# Substitutions in a minibinder against bacterial glutathione S-transferase

The target was a bacterial glutathione S-transferase, from an enzyme family known for attaching glutathione to reactive compounds.

Target sequence: MDVTLYGADSGRAARAKWTLDEAGVEYTSVDRSDLACPGDPKPQGLADLVELQRKYHPLGKAPVIVIDGETLFESAAICTHIADRVPEADLIAKPGTFARAEHDQWVSFSLTEMDSWLWNSTVNSFVLPEEKRITAGFEQNVEMFKRSALVLEAHLAGHDYLVEDRFTVTDIVAGWSVNWGWRQGHLDACPALGRYLDRLWARPRCALVQD

Its site combined the aromatic residues Phe126, Trp176 and Trp180 with a loop spanning Asp9 to Gly11 and the charged Asp31, Arg183 and Asp211. The binder was a helical protein of 66 residues.

Starting sequence: MRRRRLTPEEAKAILRRVRKLMRKNGMEAREVLAKYSKEELKELVAVAKEEGDTFLAGLIILQMYY

The predicted pose of the binder on its target:
Amino acid sequence: MDVTLYGADSGRAARAKWTLDEAGVEYTSVDRSDLACPGDPKPQGLADLVELQRKYHPLGKAPVIVIDGETLFESAAICTHIADRVPEADLIAKPGTFARAEHDQWVSFSLTEMDSWLWNSTVNSFVLPEEKRITAGFEQNVEMFKRSALVLEAHLAGHDYLVEDRFTVTDIVAGWSVNWGWRQGHLDACPALGRYLDRLWARPRCALVQD
Amino acid sequence: MRRRRLTPEEAKAILRRVRKLMRKNGMEAREVLAKYSKEELKELVAVAKEEGDTFLAGLIILQMYY
Repeated sequence: MDVTLYGADSGRAARAKWTLDEAGVEYTSVDRSDLACPGDPKPQGLADLVELQRKYHPLGKAPVIVIDGETLFESAAICTHIADRVPEADLIAKPGTFARAEHDQWVSFSLTEMDSWLWNSTVNSFVLPEEKRITAGFEQNVEMFKRSALVLEAHLAGHDYLVEDRFTVTDIVAGWSVNWGWRQGHLDACPALGRYLDRLWARPRCALVQD
Repeated sequence: MRRRRLTPEEAKAILRRVRKLMRKNGMEAREVLAKYSKEELKELVAVAKEEGDTFLAGLIILQMYY
């Protein structure tokens, strides 16, 4: 399996990196930071990376993975596909089972009901130029994230992991969303999520940031 | 605009300040980062990556793009 991870120095690329490491897959990493400064000492490499990145991601975002010449974006789809390619790693519920539907449920929930709120605040406070920002929604974004976090809190009060009571890529995807809320100070009412992060952080290959 | 290189200790201190400000809503964090040159921002990215903080590294990279 020939694997290259593009944009390894981006936030959600941590989901892909962590999955590759847990699956024991060898890969090449290519950083976006070489794309960010015109006049980098390696202009040929920078130009090639910019062209490749835009070729594979329609919005120029990260991460992107190339597996045996096939290109895939969306961090959760990347994690799911890697886990399915390495069944001996046992990192995902089997296709066609209800446990696989639970994987799909929690991944979709993490992306749409958790990441989206925090990313909207980040876009409007940090990423966009000041004249394009919409700042009225920050408090609402926090409250919507916290309400969604309470759903995971209730579930993980009775389970160590999201699916099949074992570590899977479902926890890699959702764990990143939960860790983001922790970094922002939104988990004070969520002691089970705190213990969940402790379990995830204890894994040697964990790519979540504790800062 | 600053033109000297950041020491690793200076870069770490700046990143800690940026992380703290981002907990409020990020606008002050961006203002702090806007005072640094592209060369200094690249140094901050390098230190953030060394610390394993690809989220912050990625945000600083996006700012350099704009």

All structures were predicted, and every statement about binding rested on scoring those models rather than on measurement. Each mutant was made from and compared with the reference, the best design up to that point. Below, target residues are marked as such, and all others belong to the binder.

## Arginine 5 to lysine, glycine 26 to proline, phenylalanine 55 to leucine

This mutant scored far below the starting design. Leu55 kept the phenylalanine's contacts with target Gly11, Trp176 and Trp180, Pro26 only grazed the target, and position 5 made no lasting contact. These small differences did not explain the loss.

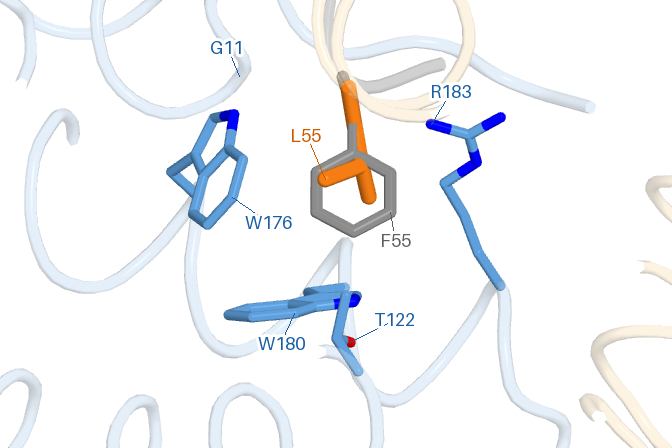
Phenylalanine 55 to leucine beside target Trp176 and Trp180, with the old side chain gray, the new one orange and target residues blue. In every panel, a dashed line is a polar contact in that particular model; the text follows the consensus of the predictions, so the two can differ.

## Alanine 29 to valine, methionine 64 to tyrosine, tyrosine 65 to glycine

Predicted binding was much weaker, and no reliable complex emerged. Of the three original residues, only Ala29 had steadily touched the target, at its Phe126. Valine may have crowded that ring, or glycine may have loosened the binder's last helix.

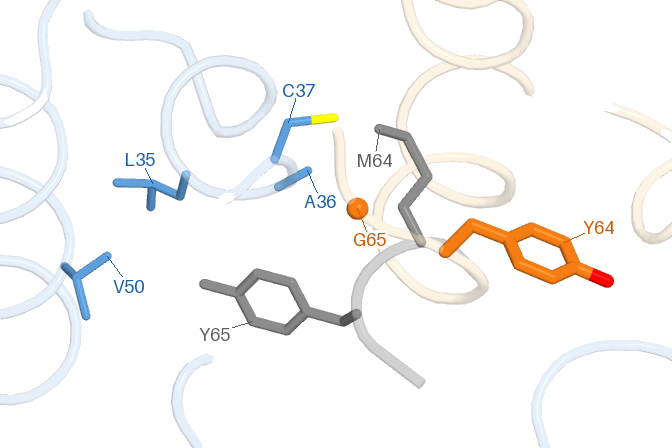
Tyrosine 65 to glycine and methionine 64 to tyrosine, overlaid on the reference pose with target Leu35 and Val50.

## Asparagine 25 to valine, aspartate 53 to valine, alanine 57 to arginine

By the model, this mutant was far less likely to bind, and its placement was uncertain. Valine could not retain Asp53's salt bridge to target Arg183, a plausible cost. Asn25 had made no steady contact, while Ala57 had only brushed target Asp9.

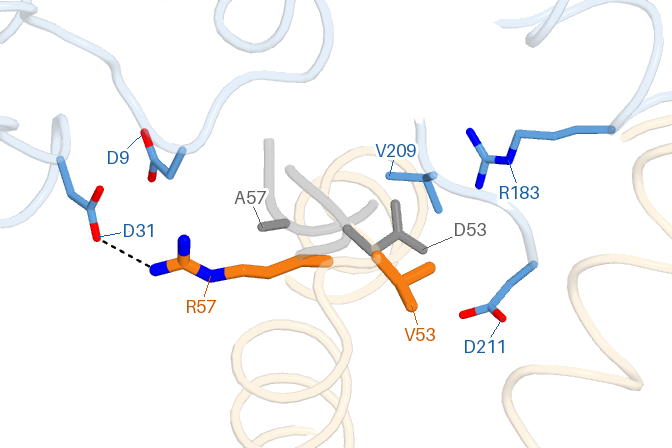
Aspartate 53 to valine and alanine 57 to arginine, with target Asp9 and Arg183.

## Arginine 19 to leucine, arginine 30 to leucine, lysine 49 to alanine

The mutant fell far below the reference and could not be placed reliably. Arg19 had paired with target Asp211, Lys49 with target Asp9 and Asp31, and Arg30 had hydrogen-bonded to the target backbone. The nonpolar replacements could supply none of these bonds.

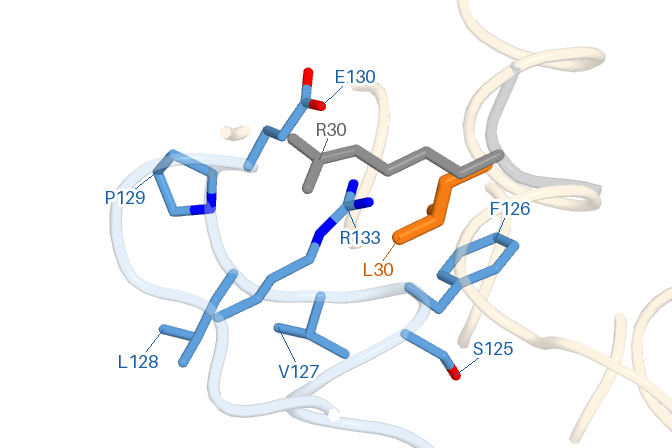
Arginine 30 to leucine, overlaid on the reference pose near target Phe126 and Val127.

## Asparagine 25 to aspartate, arginine 30 to proline, isoleucine 61 to threonine

This combination was predicted to bind more weakly. Pro30 still lay against target Phe126 but lost arginine's hydrogen bonds, and Thr61 gave up packing against target Asp9. Asp25 gained a hydrogen bond to target His186, apparently too little to compensate.

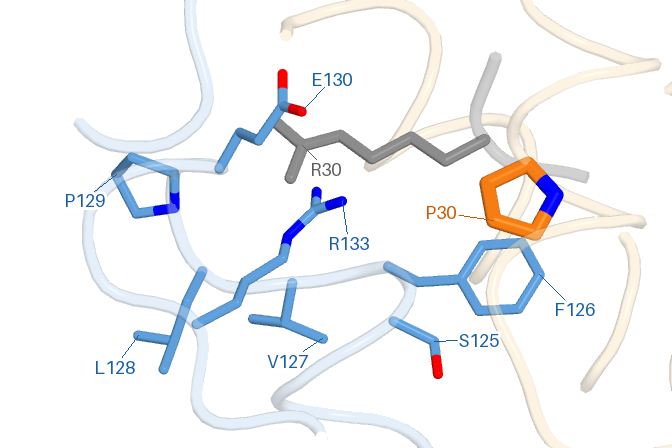
Arginine 30 to proline beside target Ser125 and Phe126.

## Phenylalanine 55 to leucine, leucine 59 to asparagine, methionine 64 to tyrosine

Modelled binding weakened sharply, leaving no dependable arrangement. Phe55 had met the target's tryptophan pair, and Leu59 had rested against target Thr122 and Phe126. A polar asparagine probably suited that largely hydrophobic surface poorly, although its effect was not isolated.

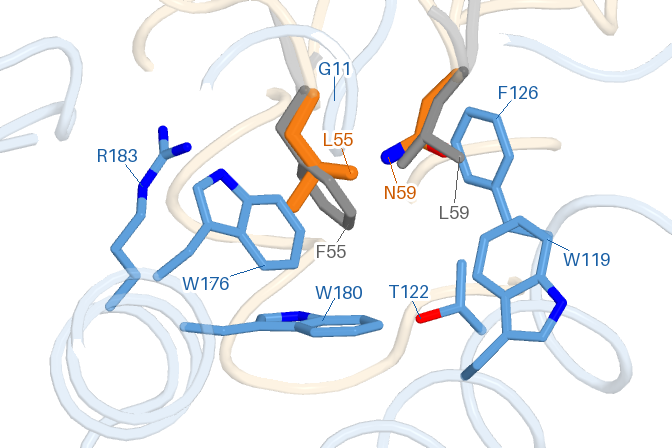
Phenylalanine 55 to leucine and leucine 59 to asparagine, overlaid on the reference pose with target Phe126, Trp176 and Trp180.

## Methionine 27 to leucine, lysine 42 to arginine, glutamine 63 to lysine

This mutant was predicted to bind more tightly and became the reference. Leu27 lost a backbone hydrogen bond to target Ser125 but still packed there and also reached target Phe138. Lys63 settled against target Phe126, which glutamine had only skimmed, while position 42 stayed out of contact. Fuller coverage of these rings may have helped.

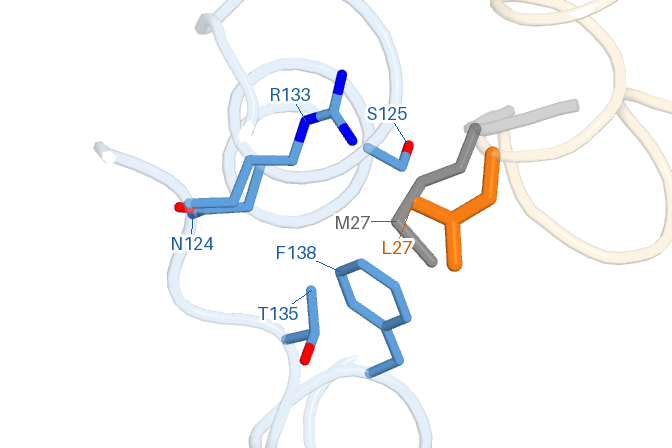
Methionine 27 to leucine beside target Ser125 and Phe138.

## Arginine 23 to histidine, threonine 54 to asparagine, tyrosine 65 to asparagine

The result scored far below the new reference. Asn54 lost threonine's hydrogen bonds to the backbone of target Ser10 and Gly11, and Asn65 covered less of the target surface around its Leu46. These losses seemingly outweighed new hydrogen bonds from His23 and Asn65 to the target backbone.

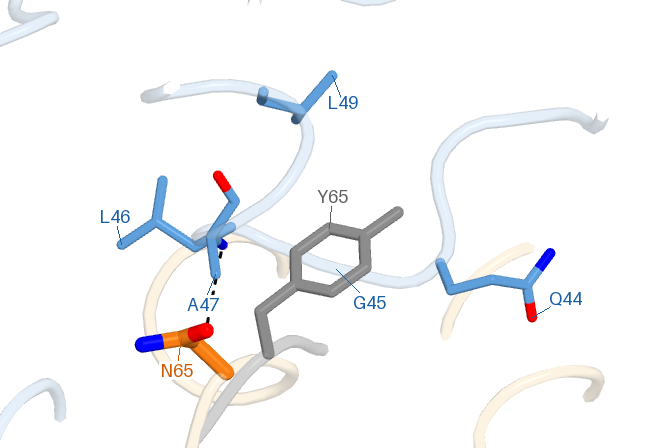
Tyrosine 65 to asparagine beside target Leu46, Ala47 and Leu49.

## Lysine 24 to glutamate, glycine 26 to isoleucine, phenylalanine 55 to methionine

Predicted binding was essentially unchanged, and the reference stayed. Ile26 added packing against target Ser125, Phe126 and Phe138, and Met55 maintained contact with both target tryptophans. Elsewhere, Arg30 lost its hydrogen bonds and Leu33 left target Phe126, perhaps cancelling any gain.

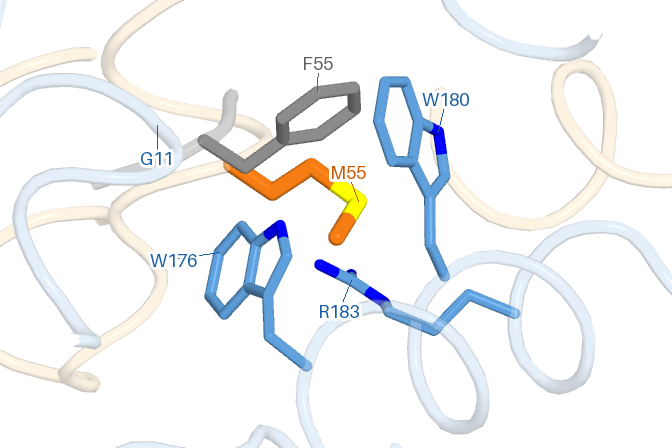
Phenylalanine 55 to methionine beside target Trp176, Trp180 and Arg183.

## Glycine 26 to aspartate, leucine 27 to arginine, aspartate 53 to glutamate

The model rated binding far less likely and found no convincing placement. Two charges entered the region where Leu27 had met target Ser125 and Phe138, probably a poor match. The longer Glu53 may also have disturbed the salt bridge to target Arg183.

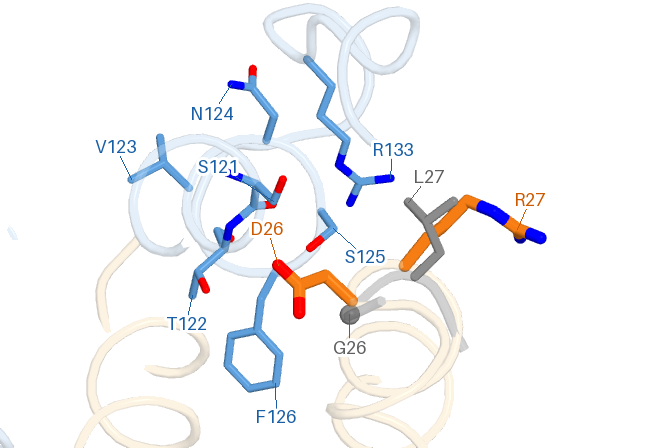
Leucine 27 to arginine and glycine 26 to aspartate, overlaid on the reference pose near target Ser125 and Arg133.

## Alanine 29 to leucine, lysine 49 to glutamate, phenylalanine 55 to aspartate

Much weaker binding was predicted, with the complex left uncertain. Glu49 reversed a charge that had paired with target Asp31, Asp55 replaced the hydrophobic partner of the target tryptophans, and Leu29 added bulk by target Phe126. Any of these could have been costly.

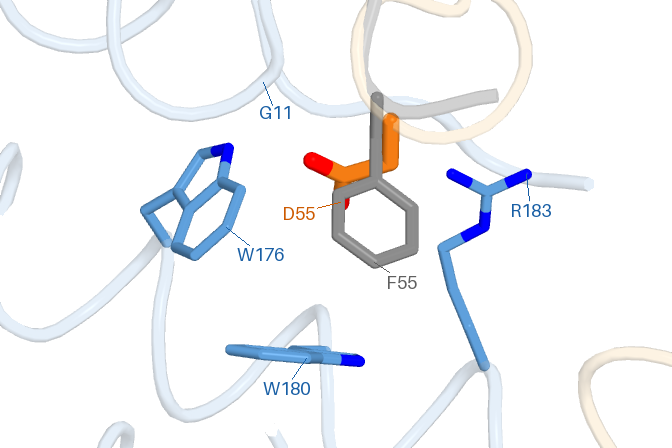
Phenylalanine 55 to aspartate, overlaid on the reference pose with target Trp176 and Trp180.

## Arginine 19 to lysine, leucine 27 to aspartate, arginine 30 to leucine

This mutant scored far below the reference, and the binder shifted. Lys19 preserved the salt bridge to target Asp211, but Asp27 no longer packed against target Ser125 and Leu30 lacked arginine's hydrogen bonds. Asp53 now approached target Asp211 and Lys63 approached target Arg133, suggesting repulsion between like charges.

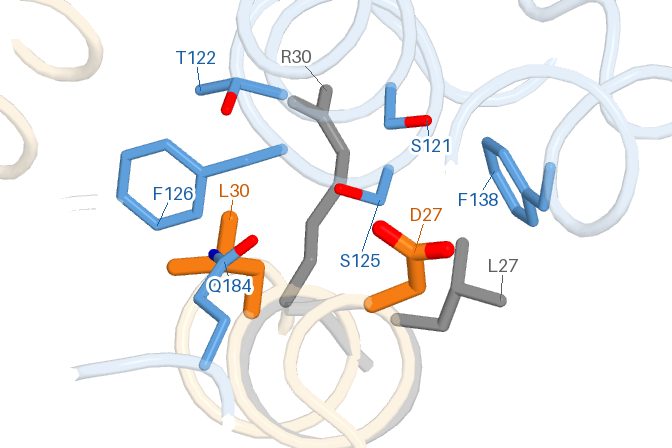
Arginine 30 to leucine and leucine 27 to aspartate near target Phe126 and Phe138, with the old binder overlaid on the new pose.

## Arginine 30 to asparagine, phenylalanine 55 to leucine, tyrosine 66 to arginine

The mutant scored above the reference, and all three substitutions were carried forward. Asn30 stayed against target Phe126 and hydrogen-bonded to the backbone of target Ser125, without placing a positive charge near target Arg133. Leu55 retained both target tryptophans as partners, while Arg66 kept only target Leu46. Removing repulsion while keeping a hydrogen bond was one possible explanation, but no substitution was tested alone.

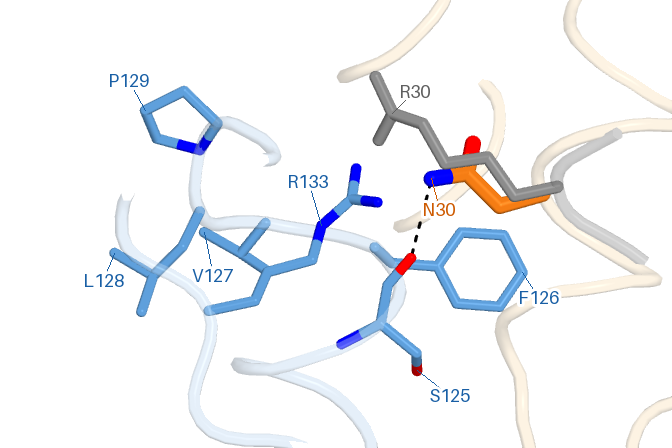
Arginine 30 to asparagine beside target Ser125, Phe126 and Arg133.

## Glycine 26 to proline, alanine 46 to aspartate, leucine 56 to isoleucine

This set scored about level with the updated reference and was not kept. Pro26 fitted against target Ser125 and Phe138, whereas Asp46 and Ile56 made little or no contact. Arg19 lost its salt bridge to target Asp211, possibly offsetting the added packing.

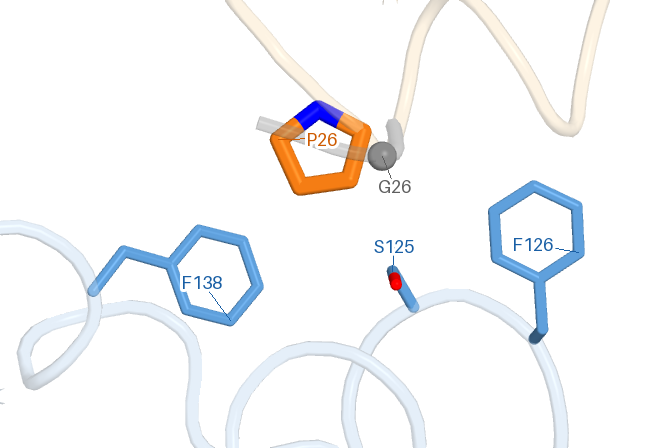
Glycine 26 to proline beside target Ser125 and Phe138.

## Glycine 26 to proline, glutamate 43 to aspartate, leucine 62 to alanine

Modelled binding hardly moved, so the reference stood. Pro26 again reached target Phe138, but Asn25 lost contact with that ring. Glu43 had made no steady contact and Leu62 only glancing ones, which may explain why their replacement was tolerated.

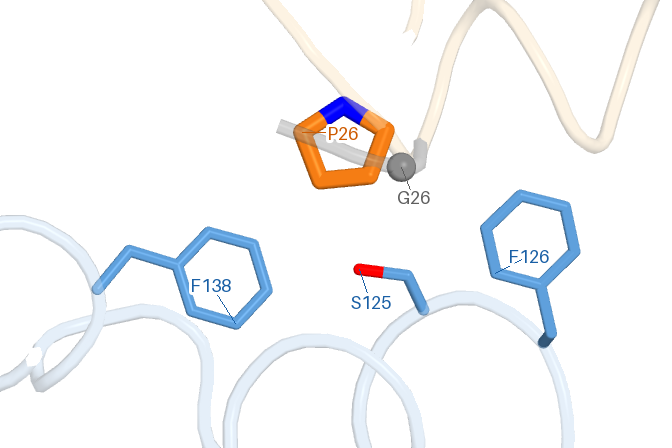
Glycine 26 to proline with target Ser125, Phe126 and Phe138.

## Arginine 19 to histidine, glycine 52 to serine, aspartate 53 to threonine

The mutant was predicted to bind far more weakly and had no well-defined position. Arg19 and Asp53 had formed salt bridges to target Asp211 and Arg183, respectively, which neither replacement was likely to reproduce. Serine may also have restricted the binder loop at position 52.

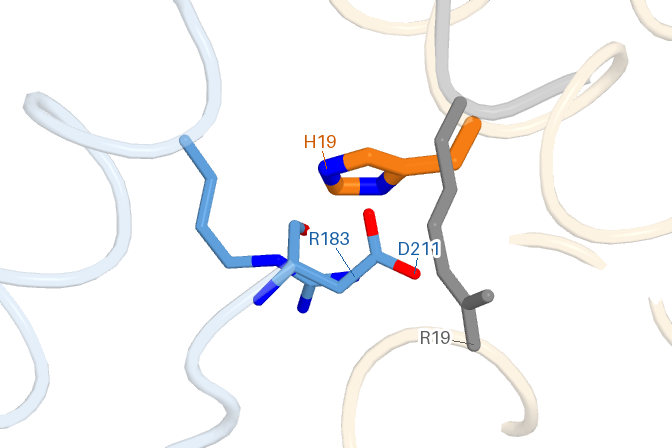
Arginine 19 to histidine, overlaid on the reference pose with target Arg183 and Asp211.

## Leucine 27 to glutamate, asparagine 30 to arginine, threonine 54 to proline

Binding became much less likely by the model, which gave no trustworthy complex. Proline lacks both the hydroxyl and the backbone amide hydrogen of threonine, so it probably broke the bonds to target Gly11. Glu27 put charge where leucine had met target Phe138, and Arg30 may have restored repulsion with target Arg133.

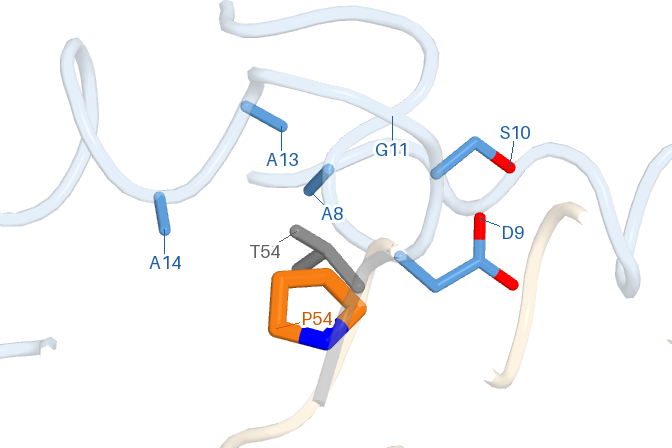
Threonine 54 to proline, overlaid on the reference pose near target Asp9, Ser10 and Gly11.

## Arginine 19 to proline, asparagine 30 to methionine, leucine 55 to arginine

This mutant scored far below the reference, without a credible docking geometry. Pro19 removed the partner of target Asp211 and may have distorted the binder's first helix. Met30 lacked asparagine's hydrogen-bonding amide, and Arg55 introduced charge where leucine had lain against the target tryptophans.

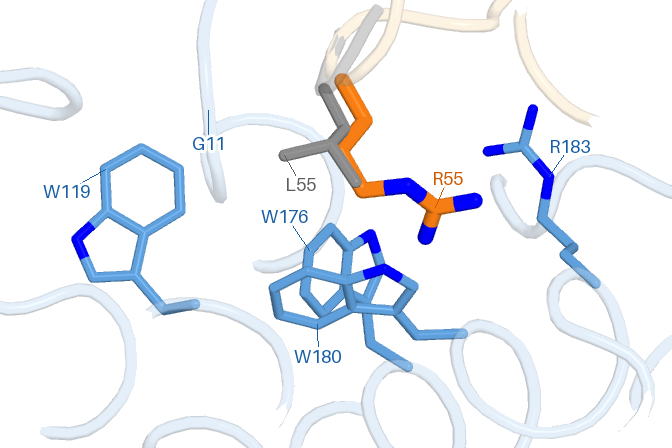
Leucine 55 to arginine, overlaid on the reference pose with target Trp176 and Trp180.

## The resulting design

The best design carried Leu27, Arg42 and Lys63 from one mutant and Asn30, Leu55 and Arg66 from another. It scored far above the starting design, and its interface was predicted with confidence.

Final sequence: MRRRRLTPEEAKAILRRVRKLMRKNGLEANEVLAKYSKEELRELVAVAKEEGDTLLAGLIILKMYR

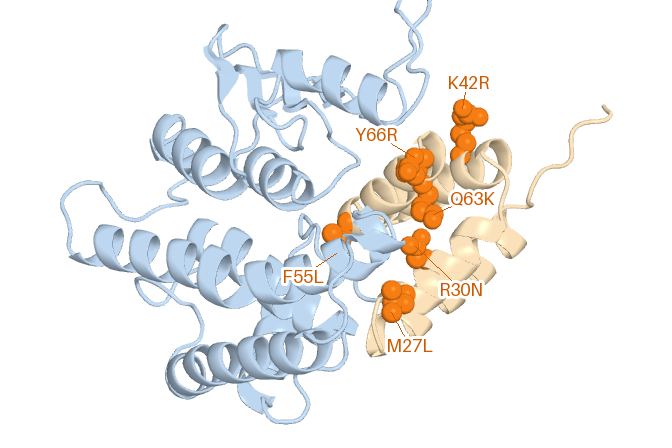
The final complex, with the target pale blue, the binder pale orange and the substituted side chains as orange spheres.

## What the target wanted from a binder

The predictions favored hydrophobic cover for the target's aromatic residues. Met22, Ala29, Leu33 and Leu59 surrounded target Phe126, and Leu27 met target Phe138. At position 55, phenylalanine, methionine and leucine each reached target Trp176 and Trp180, while the large ring of Tyr65 covered target Leu46 and Leu49.

Around this core, the favored polar residues were Thr54, bonded to the backbone of target Gly11, and a neutral hydrogen-bond donor at position 30. Positive side chains at 19 and 49 paired with target Asp211 and Asp31, and aspartate at 53 paired with target Arg183.

The predictions argued against charge at 27 or 55, a polar residue at 59, replacing Thr54, and removing the salt bridges. Because substitutions always came in threes, each of these preferences remained an inference.